Substitutions in a nanobody designed against a Streptomyces LexA domain protein

The target was a LexA repressor DNA-binding domain-containing protein from Streptomyces.

Target sequence: MEVLAEPGGRAVDVVKEAVVAAAVTGSPVPRQSGQLARAVLAPEYQRVISVLETEAAAGRDKVRARELAAALGLEAVPAKIEGVRSRAKRLAERGWIARHQSGEFSILTV

Starting nanobody, numbered sequentially along the chain: QVQLVESGGALVQPGGSLRLSCAASGFTFSTSIFRWYRQAPGKEREWVAGIYSDGTKTSYEDSVEGRFTISRDDARNTVYLQMNSLKPEDTAVYYCAALHKIGPYLVRNYWGQGTQVTVSS

In silico complex, binder last:
Amino acid sequence: MEVLAEPGGRAVDVVKEAVVAAAVTGSPVPRQSGQLARAVLAPEYQRVISVLETEAAAGRDKVRARELAAALGLEAVPAKIEGVRSRAKRLAERGWIARHQSGEFSILTV
Amino acid sequence: QVQLVESGGALVQPGGSLRLSCAASGFTFSTSIFRWYRQAPGKEREWVAGIYSDGTKTSYEDSVEGRFTISRDDARNTVYLQMNSLKPEDTAVYYCAALHKIGPYLVRNYWGQGTQVTVSS
Repeated sequence: MEVLAEPGGRAVDVVKEAVVAAAVTGSPVPRQSGQLARAVLAPEYQRVISVLETEAAAGRDKVRARELAAALGLEAVPAKIEGVRSRAKRLAERGWIARHQSGEFSILTV
Repeated sequence: QVQLVESGGALVQPGGSLRLSCAASGFTFSTSIFRWYRQAPGKEREWVAGIYSDGTKTSYEDSVEGRFTISRDDARNTVYLQMNSLKPEDTAVYYCAALHKIGPYLVRNYWGQGTQVTVSS
């Protein structure tokens, strides 16, 4: 194990930790323990979070998978909608966003 | 202590203009998303406008688009709603709301107390 003694390396440490966590689990979405930056996610997952934030700014606090797909510029066909739903569910399961009993998604709020 | 304080509500004639302000304190302004809501007597609160944290994305409810402009001044920790071509149906209490990031992915909702706007001849 290398000793990291560099001052001001907090951002680098977070990225390294996220890369290791992803490799260990074999998943492109690491579990959010509270400190992982969004940049550790693959772009398609980052876009899901960004869409949820934009929708919240537009007064839509809860978003269905069909609405997510539309906001991402995807065709409104079952295969594309189910792909988006699967990504959003994975993000929610790993603590990056919320999934509600209605099946809708949102940014995490307290 | 987190606070959102709205101001600028007044009585104006139809066709007039008002500028609402929302002064924010007690939390990080620059990473927060801000929204304006309004509530007319006997009606549910409705979303009016929103502005993303970097100021590049804004959105408006259909009935106010082209007449209202949301903006933010990060140096003054203040959000504005410029309301032009006001109509009697714009009469409501206007609320400022913030979605404040308290972590890389977690947010908290904050609400102001509201400011009264009355559009009447």

All structures and binding effects described here were computed, and none has been tested by experiment.

Step 1. P104M and R108I were made together in the binder's CDR3, where P104 lay against target G34, Q35 and L36, and R108 against target V110. Given both substitutions, the binder was predicted to bind worse, and the starting sequence remained the working design. The variant could not be placed reliably on the target. Losing proline's rigidity or arginine's charge may have mattered, but the effects were not separated.

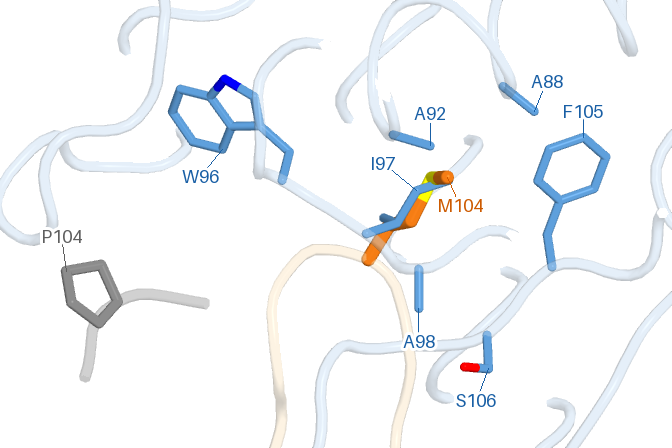
P104M is overlaid on the working design's pose near target A92, W96 and F105, with the old side chain gray, the new one orange and target residues blue. The close-ups each come from a single predicted structure, whose polar contacts are dashed; the text goes by what most predictions agree on, which may be fewer bonds.

Step 2. L99P and L106V replaced two CDR3 leucines: L99 grazed target A56 and I107, while L106 rested on target L108, T109 and V110. Modeling estimated that the pair diminished binding, and it was dropped. No dependable complex emerged. Proline may have distorted the base of the loop, or the shorter valine may have fallen short of its partners.

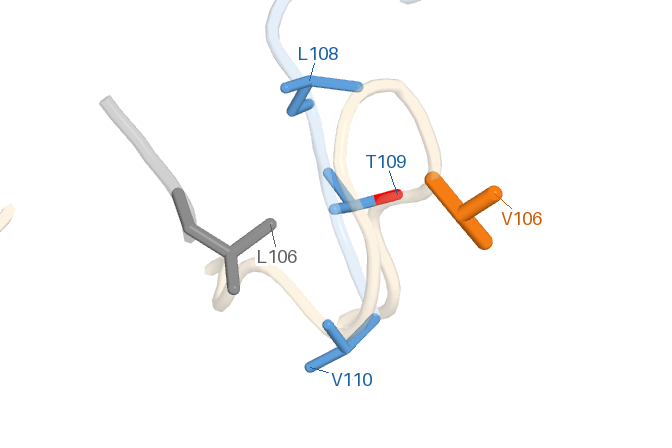
L106V is overlaid on the working design's pose beside target L108, T109 and V110.

Step 3. R108M alone put an uncharged side chain at the CDR3 position touching target V110. Engagement was predicted to be impaired, so arginine stayed. The binding geometry was uncertain. Methionine should suit a valine neighbor, so arginine probably contributed something beyond nonpolar contact.

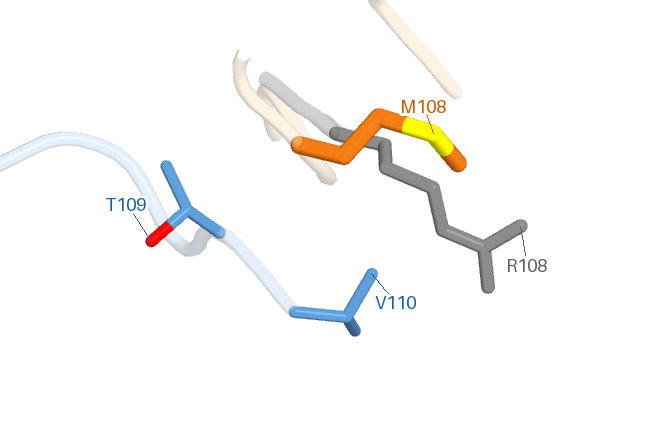
R108M is superimposed on the working design's pose near target T109 and V110.

Step 4. R108E reversed the charge of the same binder residue next to target V110. Computed engagement was reduced relative to the working design, and glutamate was rejected. Its contacts could not be assigned. Together with step 3, this suggested a preference for positive charge, which the contact with V110 did not itself explain.

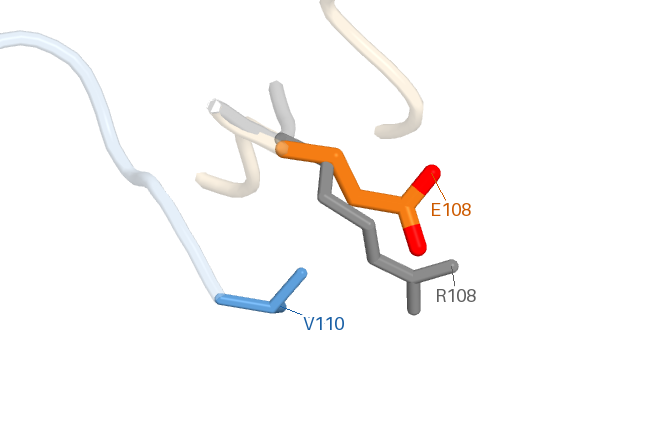
R108E is shown on the working design's pose with target V110.

Step 5. S59G removed a small CDR2 side chain that sat against target A58. With this substitution, the modeled association seemed to deteriorate, and serine was retained. No trustworthy placement was found. Glycine may have given up the contact with the target helix or made the binder's backbone too flexible.

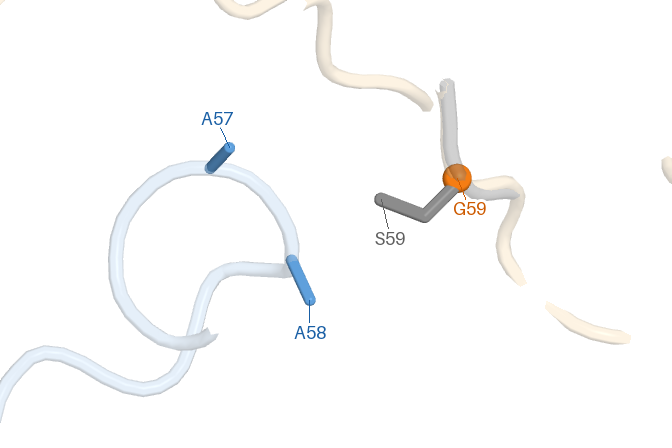
S59G is overlaid on the working design's pose beside target A57 and A58.

Step 6. Y105L replaced a CDR3 tyrosine that contacted target Q32, G34, G95, W96 and L108. Given leucine, the binder was expected to bind about as well as before, and the working design was left unchanged. Leucine lay against target I49 and W96, while binder framework residue W47 lost its packing against target A57. The new nonpolar contact may have offset the losses, and an aromatic ring appeared dispensable here.

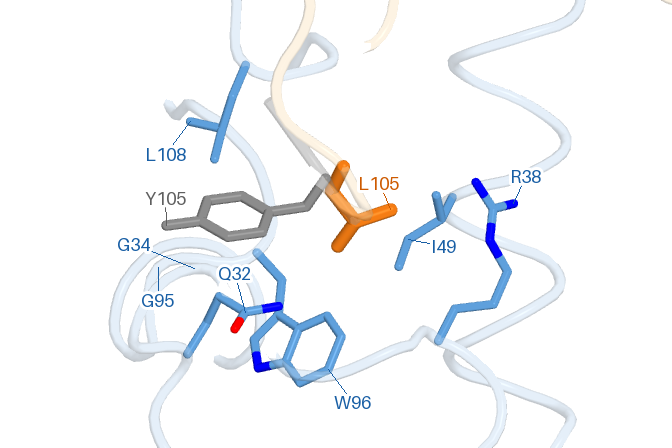
Y105L is shown among target Q32, G34, I49, G95, W96 and L108.

Step 7. L99V shortened the CDR3 residue that lightly touched target A56 and I107. The model estimated that this weakened binding, and leucine was kept. The variant had no well-defined binding mode. Such marginal contacts hardly explained the loss, although leucine might have helped to support the loop.

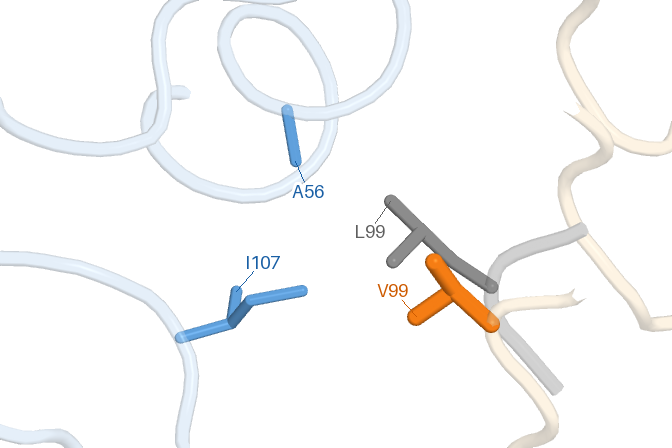
L99V is shown with target A56 and I107.

Step 8. I33L in CDR1 was combined with S59E in CDR2. Binder I33 had leaned on target E53 and A57, and S59 on target A58. Predicted engagement suffered, and neither substitution was adopted. New contacts could not be established. Leucine's different branching may have fitted the helix poorly, or glutamate may have been unwelcome near a surface bearing target E53 and D61.

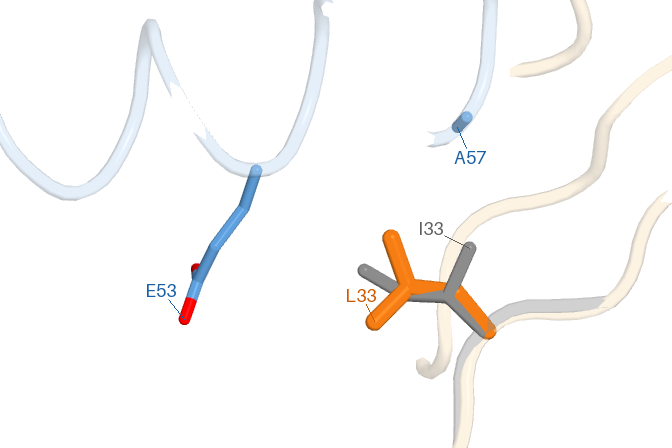
I33L is superimposed on the working design's pose beside target E53 and A57.

Step 9. I33V and R35G both trimmed CDR1. I33 contacted target E53 and A57, while R35 hydrogen-bonded to the backbone of target A56, lay against A57 and formed a salt bridge with D61. Computed engagement fell below that of the working design, and the pair was discarded. The complex was poorly defined. Glycine could supply none of arginine's side-chain interactions, though the smaller valine may also have contributed.

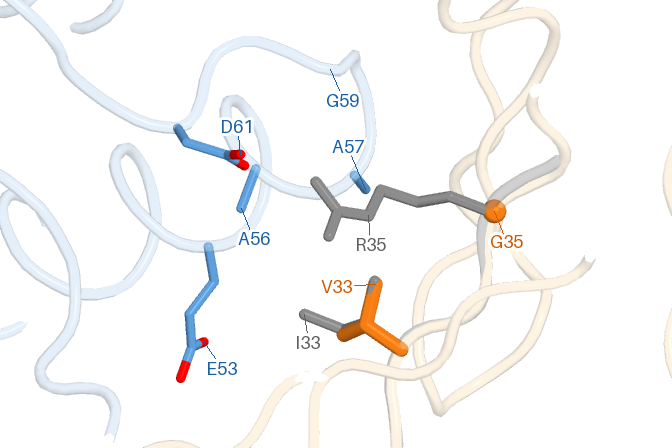
I33V and R35G are overlaid on the working design's pose near target E53, A56, A57 and D61.

Step 10. R35N alone replaced the CDR1 arginine that linked target D61 and the A56 backbone. The modeled association appeared to weaken, so R35 was kept. No reliable orientation was obtained. Asparagine can form hydrogen bonds, but it is short and neutral, which suggested that this site needed arginine's reach, its charge or both.

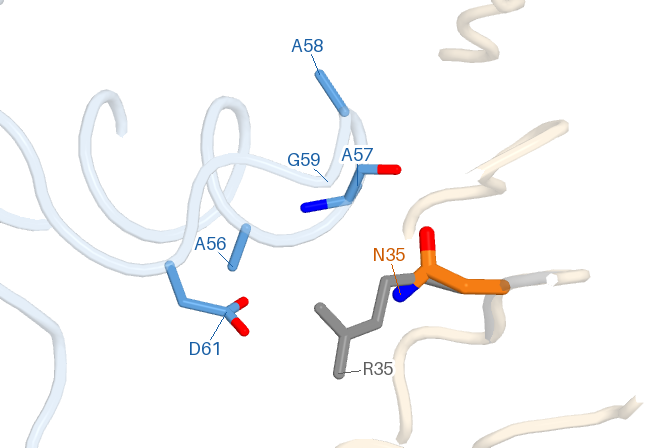
R35N is shown on the working design's pose with target A56, A57 and D61.

Step 11. S59N and R108T altered the CDR2 contact with target A58 and the CDR3 contact with target V110, respectively. With both, the binder was predicted to bind less well, and they were set aside. The variant's placement was unresolved. The result agreed with earlier losses at each position, without showing which mattered more.

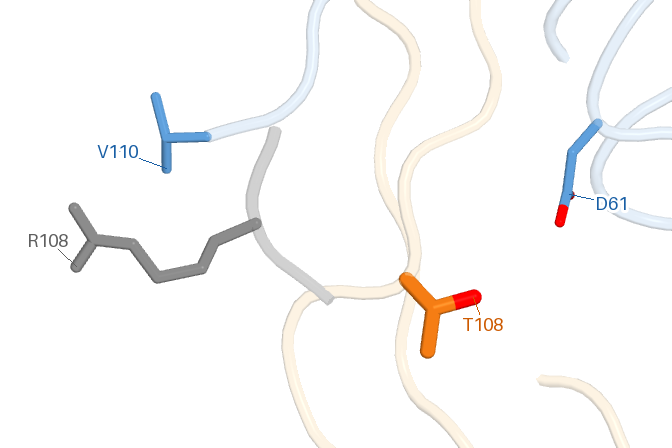
R108T is overlaid on the working design's pose near target D61 and V110.

Step 12. Y52T replaced a CDR2 tyrosine that lay against target E53 and hydrogen-bonded to it. Modeling estimated that the substitution boosted binding, and it entered the working design. Threonine only brushed target E53, T54 and A57, but binder S53 gained a hydrogen bond to target E53. In CDR3, P104 lost its packing against target Q35, and Y105 against target G34. The smaller side chain may have let CDR2 settle more comfortably against the helix, outweighing those losses.

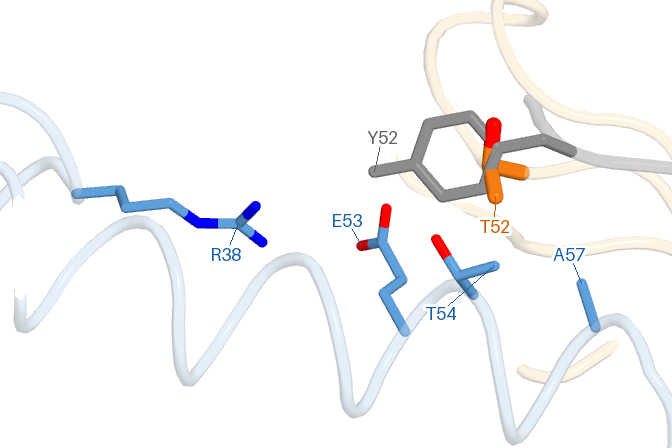
Y52T is shown with target R38, E53, T54 and A57.

Step 13. G50A in CDR2 was paired with Y105F in CDR3. G50 just reached target A57, and Y105 now contacted target Q32, S33, G95 and L108. Engagement was predicted to be severely impaired, and neither substitution was carried forward. No credible complex was obtained. Since leucine had been tolerated at binder position 105, crowding by the added methyl at position 50 was a plausible cause, but it was not tested alone.

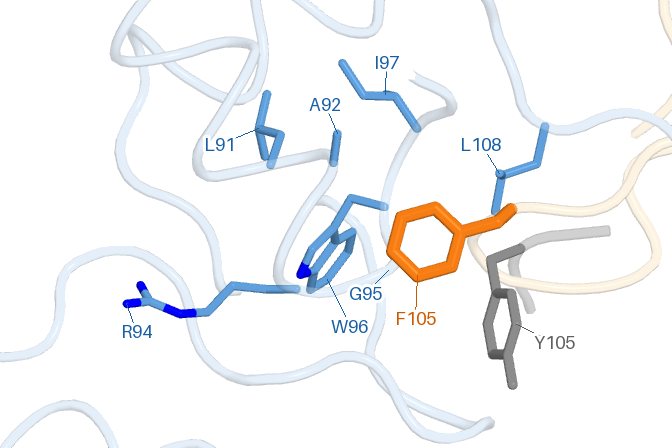
Y105F is superimposed on the working design's pose near target G95, W96 and L108.

Step 14. P104S and R108E changed two CDR3 residues whose contacts were now faint, P104 with target Q32, S33 and G34, and R108 with target V110. Computed engagement was lower than for the working design, which stayed as it was. The new contacts were uncertain. R108E had already been unfavorable alone, and serine may additionally have loosened the loop.

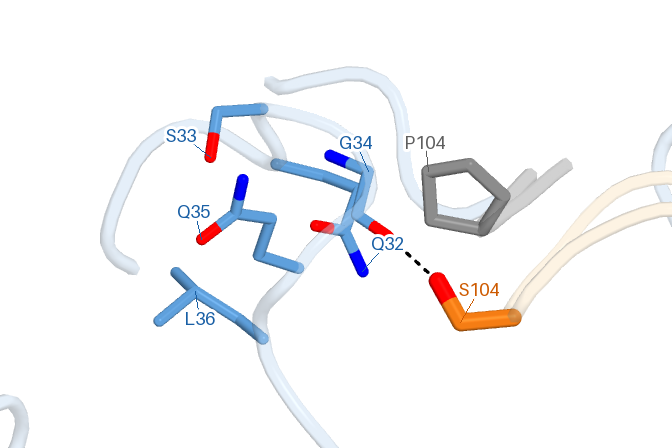
P104S is shown beside the target loop from Q32 to L36.

Step 15. R35T and L106T placed threonines in CDR1 and CDR3. R35 still engaged target A56, A57 and D61, whereas L106 only skimmed target L108 and V110. The modeled association seemed to deteriorate sharply, and the pair was rejected. The variant could not be positioned with confidence. Loss of the salt bridge would fit steps 9 and 10, although a more polar residue at binder position 106 could have added to the cost.

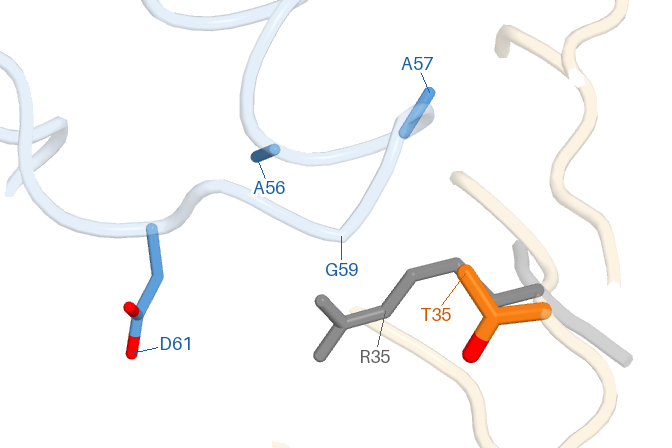
R35T is shown with target A56, A57, G59 and D61.

Step 16. K101Y replaced a CDR3 lysine whose positive charge sat close to that of target R38. Given tyrosine, the binder was predicted to bind far better, and K101Y joined Y52T in the working design. Y101 hydrogen-bonded to target R38 and E53 and rested against E53. Binder P104 regained packing with target Q35 and L36, as did Y105 with target G34. Binder S53 lost its hydrogen bond to target E53, and binder I102 its contact with target V110. Tyrosine probably relieved the charge repulsion while offering a hydroxyl suited to both a basic and an acidic neighbor.

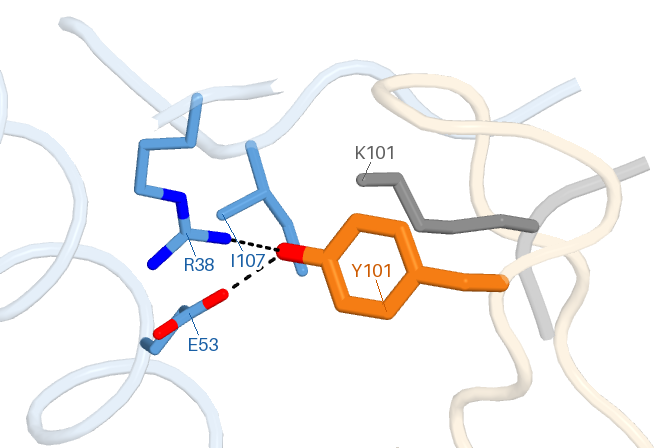
K101Y is shown with target R38, E53 and I107.

Step 17. P104Y and Y105Q changed adjacent CDR3 residues, of which P104 lay against target G34, Q35 and L36, and Y105 against target Q32, G34 and L108. The model estimated that the pair strengthened binding, and both were adopted. Y104 contacted target G34 through A37, with a hydrogen bond from its backbone to Q32 and a backbone-to-backbone bond with G34. Q105 hydrogen-bonded to the backbones of target Q32 and G95 and touched Q32 and L108. The gain may have come from satisfying exposed backbone groups in the target's loops, though neither substitution could be credited alone.

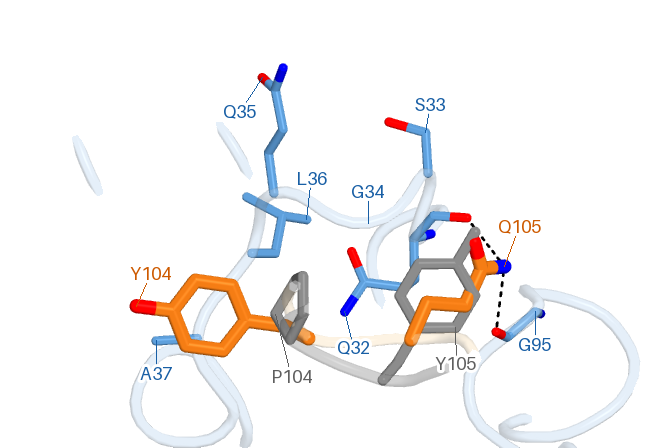
P104Y and Y105Q are shown with target Q32 through A37 and G95.

The best design overall carried Y52T, K101Y, P104Y and Y105Q. Its interface was modeled with confidence, and its predicted binding was far better than that of the starting nanobody.

Final sequence: QVQLVESGGALVQPGGSLRLSCAASGFTFSTSIFRWYRQAPGKEREWVAGITSDGTKTSYEDSVEGRFTISRDDARNTVYLQMNSLKPEDTAVYYCAALHYIGYQLVRNYWGQGTQVTVSS

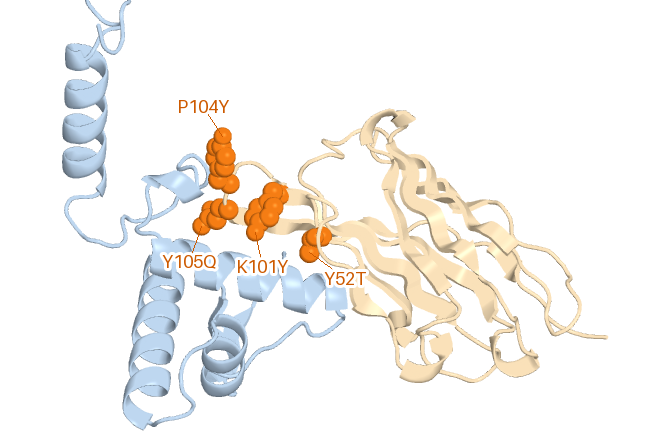
The whole final complex is shown with the target pale blue, the binder pale orange and the side chains from Y52T, K101Y, P104Y and Y105Q as orange spheres.

Along the target helix from E53 to A58 and the loop after it, the predictions favored a long, positive side chain at binder position 35, able to reach target D61 and the A56 backbone. Binder I33, W47, K57 and S59 supplied the surrounding packing, with W47 also hydrogen-bonding to the backbone of target A57. A compact threonine was preferred to tyrosine at binder position 52. The largest predicted gain came at binder position 101, where a neutral, hydrogen-bonding tyrosine suited the neighboring opposite charges of target R38 and E53.

Against the target's loops, the predictions favored binder Y104 and Q105 as a pair, combining broad packing with hydrogen bonds to the target backbone. Nonpolar binder L106 and V107 lay along target I107 to V110, with V107 pairing backbone to backbone, and arginine was preferred at binder position 108. The models argued against a positive charge beside target R38, replacing binder R35 or R108, and shortening binder L99 to valine or S59 to glycine. Substitutions at binder positions 33, 50 and 106 appeared only in unfavorable pairs, so the case for avoiding them was less direct.